The target is an EthD domain-containing protein: MILVSVMYPGGADAQPFDLDYYLKHHMPLVRERWSSMGLEKAEVVKASGTPDGSPAPFQVIALLTFRSLDDFKQAGAAHGKEIFGDIPNFFKGQPVVQINEPQSF

The starting binder is a nanobody, numbered sequentially along its chain: QVQLQESGGGLVQAGGSLRLSCAASGNIRRFVRIGWYRQAPGKEREFVAGILLGFFEEYADSVKGRFTISRDNAKNTVYLQMNSLKPEDTAVYYCAVSLRFGSPYAEGVDYWGQGTQVTVSS

Predicted complex (target, then binder):
């Protein structure tokens, strides 16, 4: 099981993020294309601040849980062109993408 | 600022193989897509193959199963292994980098290489 973090930069110089489009169009597209390809959970969080009041480094974060790394590779190969090609419709900047291994404690 | 240098083009008979190389300068971690486009005489540049986010291999339908894209991060170099070449593959091949998310169409490319000629004879 892996967790993919898609993190959209925030702060004073950040590009605007169209959250309404993201929640109503982009994320439903992601779920529709990737739910049959090992996407088990998709969550979106919006930055509400930092403890010291400095600007949040990321204004929006999507957390995508895939059954395996191979499933994520195949999902992106099959539909990444469409899904990543949709990003300019809600964000003119460049997200940061990180692949994570959930840890137990 | 990104500079791209292609190599490995040439003349080959149908059924043969070539390996193209693209050496990139700049911060490769900022590349959204790095890959290959081609342009035959009188035609528009078309997408051939690319690596999205340094991870996802993308191929045009016309080259799937024949071409393989790969990357050497230590050398900032991308390779296109072209097997089972056909006369229809004759074109100038361009290395290309996109720094922005979007479609792989040519208008989404931020930097182009100078191109390398591939000629496939029957």
């Amino acid at each position: 099981m892996i967790l993919v973090s898609v993190m959209y930069p925030g702060g004073a110089d950040a590009q605007p993020f169209d959250l309404d489009y993201y929640l109503k169009h982009h994320m439903p597209l992601v779920r529709e294309r990737w739910s049959s390809m090992g996407l088990e959970k998709a969550e979106v969080v919006k930055a509400s601040g930092t403890p010291d009041g400095s600007p949040a480094p990321f204004q929006v974060i999507a957390l995508l849980t895939f059954r395996s790394l191979d499933d994520f590779k195949q999902a992106g190969a099959a539909h990444g062109k469409e899904i990543f090609g949709d990003i300019p419709n809600f964000f003119k900047g460049q997200p940061v993408v990180q692949i994570n291994e959930p840890q137990s404690f | 600022q990104v500079q791209l240098q292609e190599s490995g083009g040439g003349l080959v008979q149908a059924g043969g193989s070539l390996r193209l190389s693209c050496a990139a300068s700049g911060n490769i971690r900022r590349f959204v897509r790095i890959g290959w486009y081609r342009q035959a005489p009188g035609k528009e540049r078309e997408f051939v193959a690319g690596i999205l986010l340094g991870f996802f291999e993308e191929y045009a339908d016309s080259v799937k199963g024949r071409f393989t894209i790969s990357r050497d991060n230590a050398k900032n170099t991308v390779y296109l292994q072209m097997n089972s070449l056909k006369p229809e593959d004759t074109a100038v091949y361009y290395c290309a980098v996109s720094l922005r998310f979007g479609s792989p169409y040519a208008e989404g490319v931020d930097y182009w290489g100078q191109g390398t000629q591939v000629t496939v004879s029957s």

All structures and outcomes here are computed predictions, untested by experiment.

In the binder's CDR2, Phe55 rests against target Leu69, Phe72, Lys73 and Ile99, Phe56 against target Phe72, Lys73, Gly76 and Phe84, and Glu58 grazes target Lys81. What do p.Phe55Glu, p.Phe56Glu and p.Glu58Asp do together?

Prediction: The mutant ranks far worse, so the starting design remains the running best. No reliable pose emerges, but placing two carboxylates on a largely hydrophobic patch is probably costly.

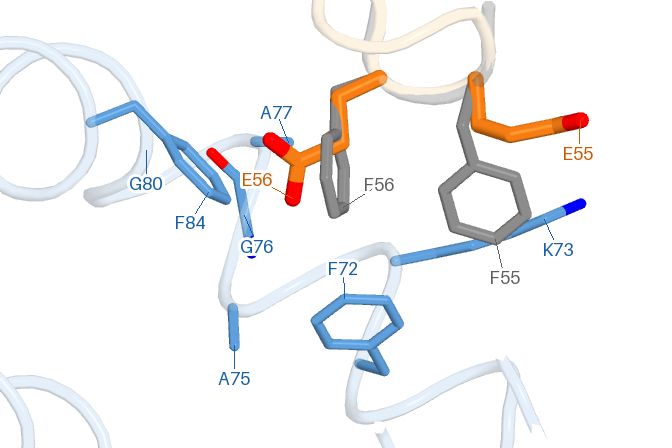
Mutations p.Phe55Glu and p.Phe56Glu are overlaid on the earlier pose, with old side chains gray, new ones orange and target residues, including Phe72, Lys73 and Phe84, blue. Only one of the repeated predictions is pictured each time, with dashes for its possible hydrogen bonds; the discussion ignores those that don't recur across predictions.

Binder Gly102, in CDR3, lightly touches target Phe84, Gly85 and Pro88. How does p.Gly102Ser fare?

Prediction: It ranks about the same and is not kept. Serine still brushes target Gly85 and Pro88, suggesting that a small side chain fits but adds little here.

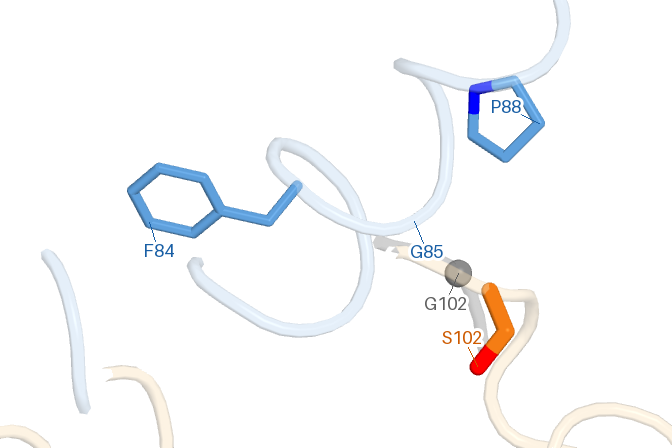
Mutation p.Gly102Ser is shown beside target Phe84, Gly85 and Pro88.

Binder Phe55 covers the patch around target Phe72, while in CDR3 Ser103 grazes target Gly85 and Pro104 leans on target Lys81. What follows from p.Phe55Tyr, p.Ser103Leu and p.Pro104Glu?

Prediction: This combination ranks worse and is dropped. It cannot be placed with confidence, so contacts offer no explanation. Burying a hydroxyl or losing proline's stiffness might contribute.

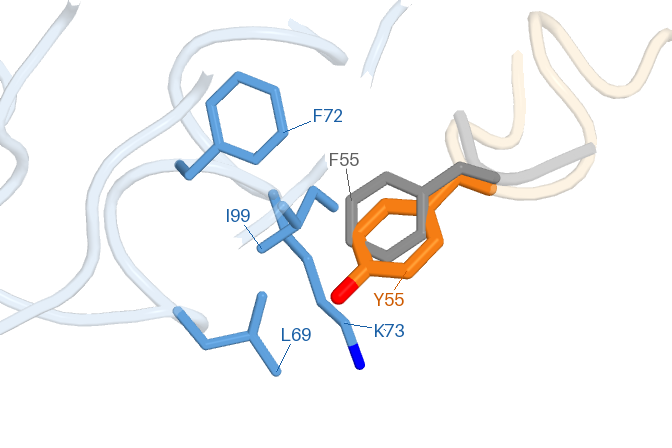
Mutation p.Phe55Tyr appears with target Leu69, Phe72, Lys73 and Ile99.

Binder Phe55 and Phe56 both press on target Phe72 and Lys73, and Gly102 skims target Phe84, Gly85 and Pro88. How does a mutant with p.Phe55Ile, p.Phe56Ile and p.Gly102Lys compare?

Prediction: It ranks better and becomes the running best. Both isoleucines meet target Phe72, Ile56 also lies against target Gly76 and Ala77, and Lys102 makes only glancing contact. Binder Phe47 and Glu58 now reach target Lys81. Keeping CDR2 hydrophobic plausibly suits this helix, though no single mutation can be credited.

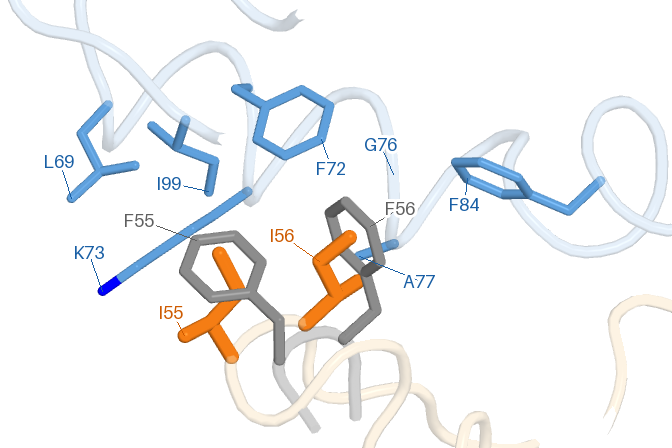
Mutations p.Phe55Ile and p.Phe56Ile are drawn near target Phe72, Lys73, Gly76 and Ala77.

Binder Val32 in CDR1 grazes target Gln94, Arg100 in CDR3 rests on that same residue, and Leu52 in CDR2 meets target Gly80 and Phe84. What about p.Val32Ser, p.Leu52Tyr and p.Arg100Asn?

Prediction: The running best stays, as this mutant ranks worse. Ser32 and Asn100 only brush target Gln94. Tyr52 keeps target Phe84, which binder Ile56 now also meets, but leaves target Gly80. The looser fit at Gly80 or Gln94 may be responsible.

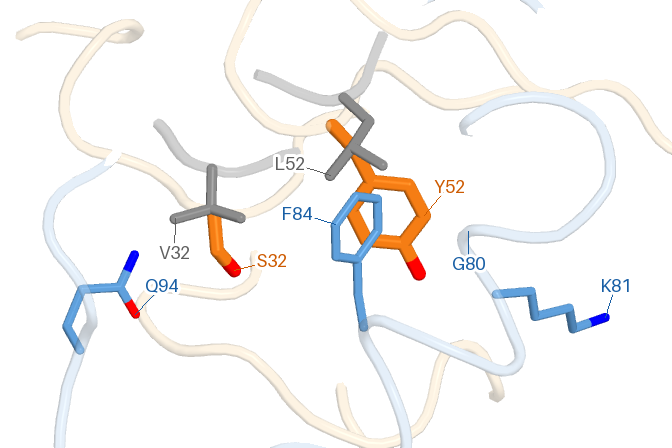
Mutations p.Leu52Tyr and p.Val32Ser appear with target Gly80, Lys81, Phe84 and Gln94.

Binder Leu53 sits on target Phe84, Ile56 covers target Phe72, Gly76 and Ala77, and Leu99 in CDR3 grazes target Gln94. Where do p.Leu53Pro, p.Ile56Gly and p.Leu99Ile lead?

Prediction: The mutant ranks far worse, lacks a dependable pose and is discarded. Glycine removes a hydrophobic side chain and proline may distort CDR2, either of which could undermine the interface.

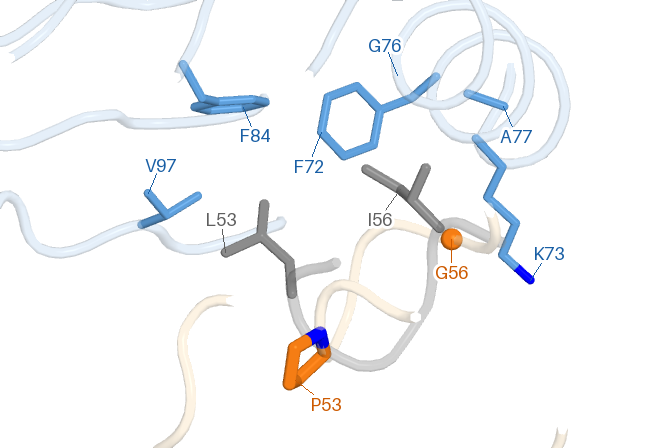
Mutations p.Ile56Gly and p.Leu53Pro are overlaid on the earlier pose near target Phe72, Gly76, Ala77 and Phe84.

Binder Lys102 just reaches target Gly85 and Pro88. What does reverting it with p.Lys102Gly do?

Prediction: The reversion ranks better and is carried forward. Glycine lightly touches target Phe84 as well as Gly85 and Pro88. Contacts change little, but a long, charged side chain seems unhelpful here, so the earlier gain probably came despite the lysine.

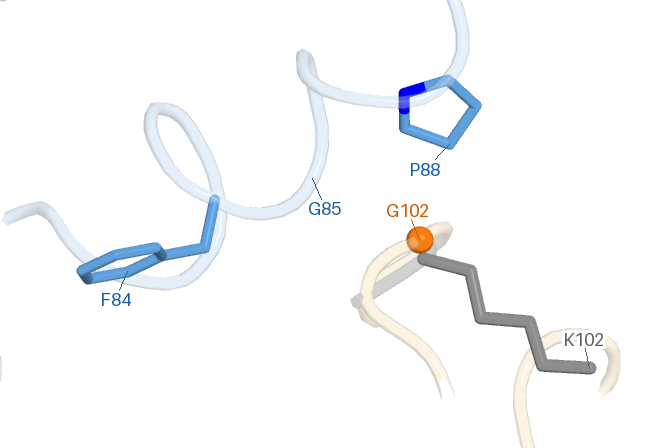
Mutation p.Lys102Gly is shown with target Phe84, Gly85 and Pro88.

Binder Ile56 lies on target Phe72, Gly76 and Ala77, Gly102 skims the surface around target Gly85, and Pro104 meets target Lys81. How do p.Ile56Phe, p.Gly102Ser and p.Pro104Asp fare?

Prediction: Together they rank better, giving a new running best. Phe56 spans target Phe72, Lys73, Gly76 and Phe84, while Ser102 and Asp104 brush target Lys81. Binder Phe101 adds target Pro88 and Gln94, and binder Leu99 gains a backbone hydrogen bond to Gln94. Binder Leu52, Leu53 and Ile55 lose some packing, which the broader ring and better-seated CDR3 may outweigh.

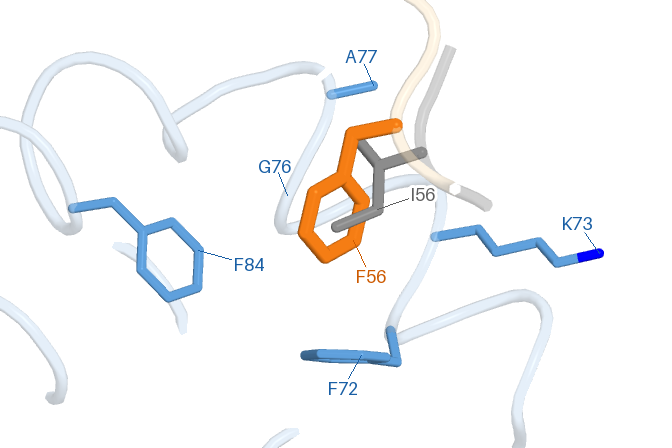
Mutation p.Ile56Phe is drawn with target Phe72, Lys73, Gly76, Ala77 and Phe84.

Binder Ile55 leans on target Lys73, Glu57 grazes target Ala77, and Ser103 rests on target Gly85 with a backbone hydrogen bond to target Lys81. What is the effect of p.Ile55Leu, p.Glu57Pro and p.Ser103Arg?

Prediction: The result ranks worse and is set aside. Yet Leu55 adds target Phe72, and Arg103 keeps serine's contacts while forming a salt bridge with target Asp86. The contacts do not explain the decline, though Pro57 might strain the backbone.

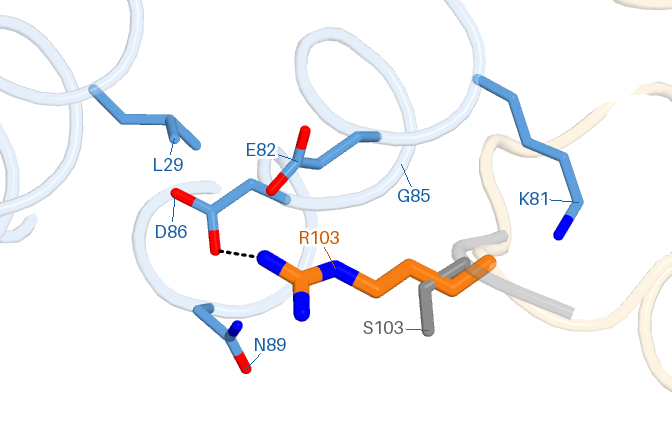
Mutation p.Ser103Arg appears near target Lys81, Gly85 and Asp86.

Binder Arg30 in CDR1 has no lasting target contact, Glu57 grazes target Ala77, and Tyr105 in CDR3 lies against target Lys81. What happens with p.Arg30Lys, p.Glu57Ile and p.Tyr105Trp?

Prediction: This mutant ranks far worse and is not kept. None of the new side chains holds a contact. Binder Ser103 loses its bond to target Lys81, and binder Leu52 shifts from target Gly80 to Phe84. Binder Glu58 does gain a salt bridge to Lys81, and Ile55 regains target Phe72, so the cause is unclear.

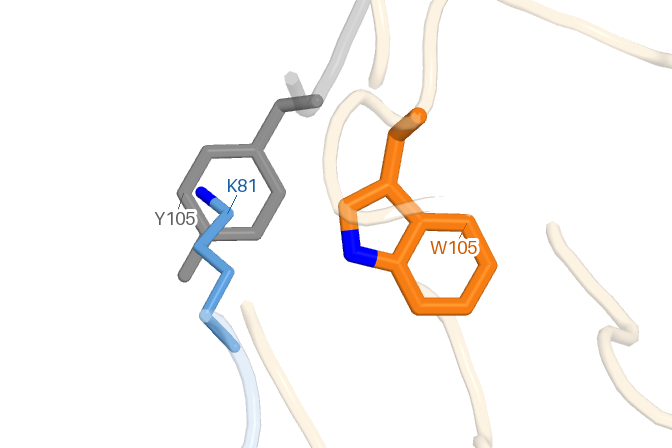
Mutation p.Tyr105Trp is shown beside target Lys81.

Binder Leu53 meets target Phe84, Ser98 in CDR3 has no stable target partner, and Tyr105 rests on target Lys81. How do p.Leu53Ile, p.Ser98Glu and p.Tyr105Trp compare with the running best?

Prediction: They rank better, and all are carried forward. Ile53 and Trp105 preserve the old packing, and Glu98 forms a salt bridge with target Lys81. The backbone bond to that lysine passes from binder Ser103 to Ser102, and binder Arg33 settles against it despite their like charges. The new charge pair is a plausible but unisolated reason.

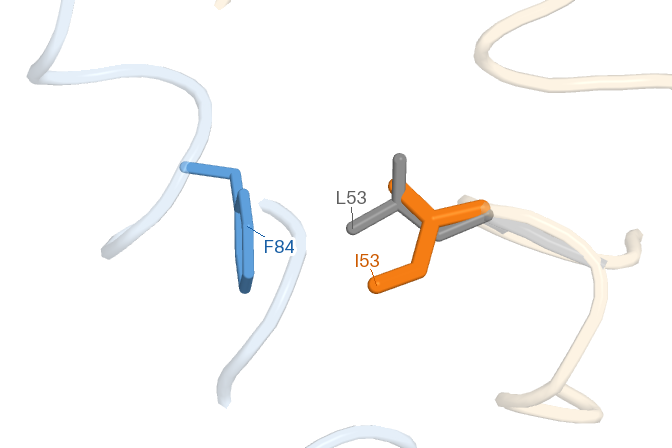
Mutation p.Leu53Ile is shown beside target Phe84.

Binder Phe101 nestles among target Phe84, Ile87, Pro88, Gln94 and Pro95, Ser103 brushes target Lys81 and Gly85, and Asp104 has a backbone hydrogen bond to Lys81. What do p.Phe101Asn, p.Ser103Arg and p.Asp104Trp bring?

Prediction: Ranking far worse, with no trustworthy pose, the mutant is dropped. A small, polar asparagine probably cannot replace the ring in this mostly nonpolar site, and the added bulk and net positive charge near target Lys81 may also hurt.

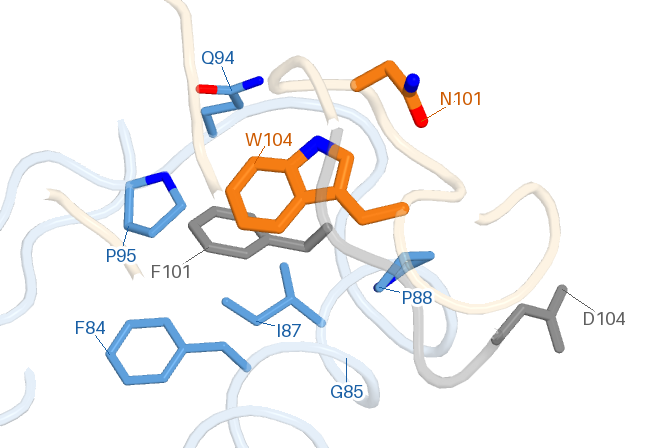
Mutations p.Phe101Asn and p.Asp104Trp are overlaid on the earlier pose near target Phe84, Ile87, Pro88 and Pro95.

Binder Leu99 makes a backbone hydrogen bond to target Gln94. How does p.Leu99Tyr fare?

Prediction: It ranks far worse, so leucine stays. The hydrogen bond survives, but target Lys81 loses its salt bridge with binder Glu98 and its packing with binder Arg33, while binder Leu52 gains target Phe84. The larger ring may shift CDR3 and disturb its neighbors.

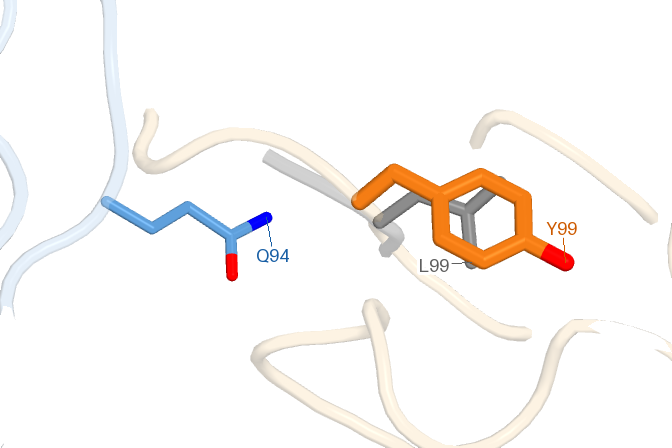
Mutation p.Leu99Tyr appears with target Gln94.

Binder Arg33 in CDR1 lies against target Lys81, Ser102 has a backbone bond to that lysine, and Ile53 sits on target Phe84. What follows from p.Arg33Ile, p.Ile53Val and p.Ser102Gly?

Prediction: The mutant ranks far worse and is discarded. With no reliable pose the cause is uncertain, but a shorter reach toward Phe84 and a floppier CDR3 are candidates.

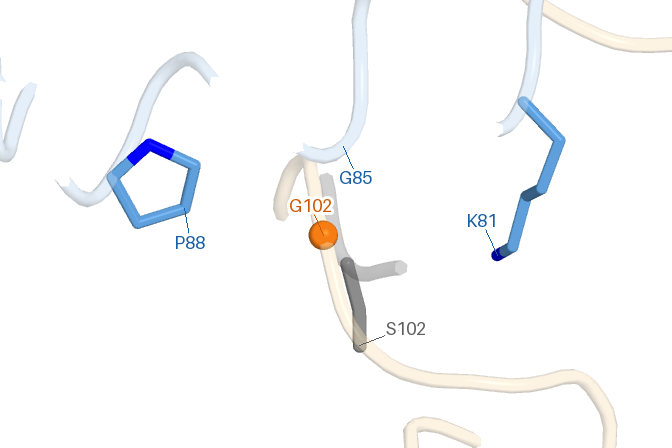
Mutation p.Ser102Gly is drawn with target Lys81, Gly85 and Pro88.

Binder Arg33 touches target Lys81, bringing two positive charges close. What does p.Arg33Phe do alone?

Prediction: The ranking is essentially unchanged, and arginine is retained. Phe33 holds no target contact, while binder Leu52 picks up target Phe84. Lost packing may offset relieved repulsion, and arginine itself appears dispensable.

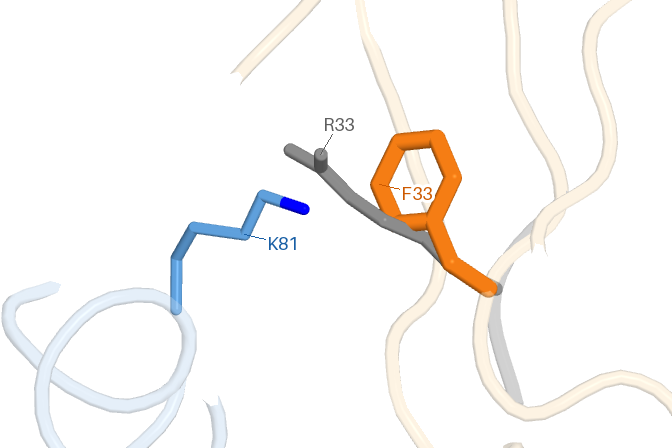
Mutation p.Arg33Phe is shown with target Lys81.

Target Lys81 has a salt bridge with binder Glu98 and a backbone bond with binder Asp104, while binder Arg100 grazes target Gln94. What about p.Glu98Trp, p.Arg100Lys and p.Asp104Thr?

Prediction: This set ranks worse and is not adopted. Lys100 still brushes Gln94, but Trp98 and Thr104 hold no contact, and binder Ser102 loses its bond to Lys81. Binder Glu58 now rests on that lysine and Trp105 bonds to its backbone, apparently too little to replace the lost polar network.

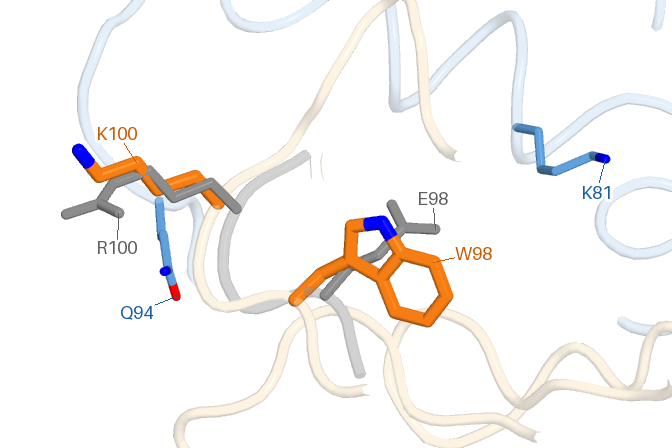
Mutations p.Glu98Trp and p.Arg100Lys appear with target Lys81 and Gln94.

The overall best design carries p.Leu53Ile, p.Phe55Ile, p.Ser98Glu, p.Gly102Ser, p.Pro104Asp and p.Tyr105Trp. It ranks far better than the start, and its interface is predicted with confidence.

Its sequence is: QVQLQESGGGLVQAGGSLRLSCAASGNIRRFVRIGWYRQAPGKEREFVAGILIGIFEEYADSVKGRFTISRDNAKNTVYLQMNSLKPEDTAVYYCAVELRFSSDWAEGVDYWGQGTQVTVSS

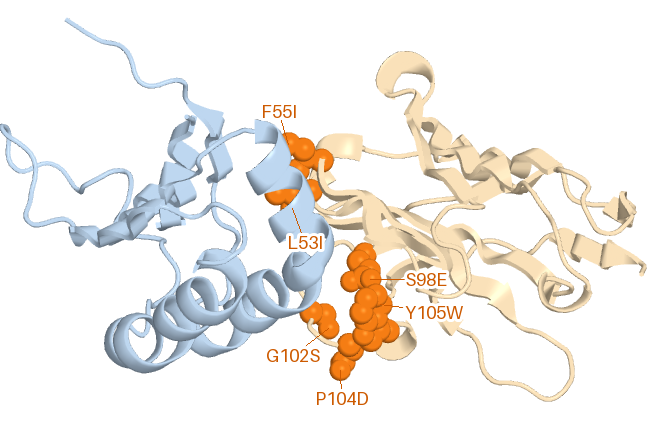
The whole final complex shows the target in pale blue, the binder in pale orange and side chains that differ from the start as orange spheres.

The predictions favor a binder that covers the target's hydrophobic surface and surrounds its Lys81 with polar partners. In CDR2, that means nonpolar Leu52, Ile53 and Ile55, with Phe56 bridging target Phe72 and Phe84. In CDR3, it means aromatic Phe101 among target Phe84, Ile87, Pro88 and Pro95, Leu99 beside target Gln94, and a small residue at 102. Target Lys81 is best served by acidic Glu98, backbone bonds from Ser102 and Asp104, and the ring of Trp105.

Single mutations argue against tyrosine at binder position 99 and lysine at 102. Less directly, combined mutations argue against acids at 55 and 56, glycine at 56, proline at 53 or 57, a small polar residue at 101, and giving up the acids at 98 and 104.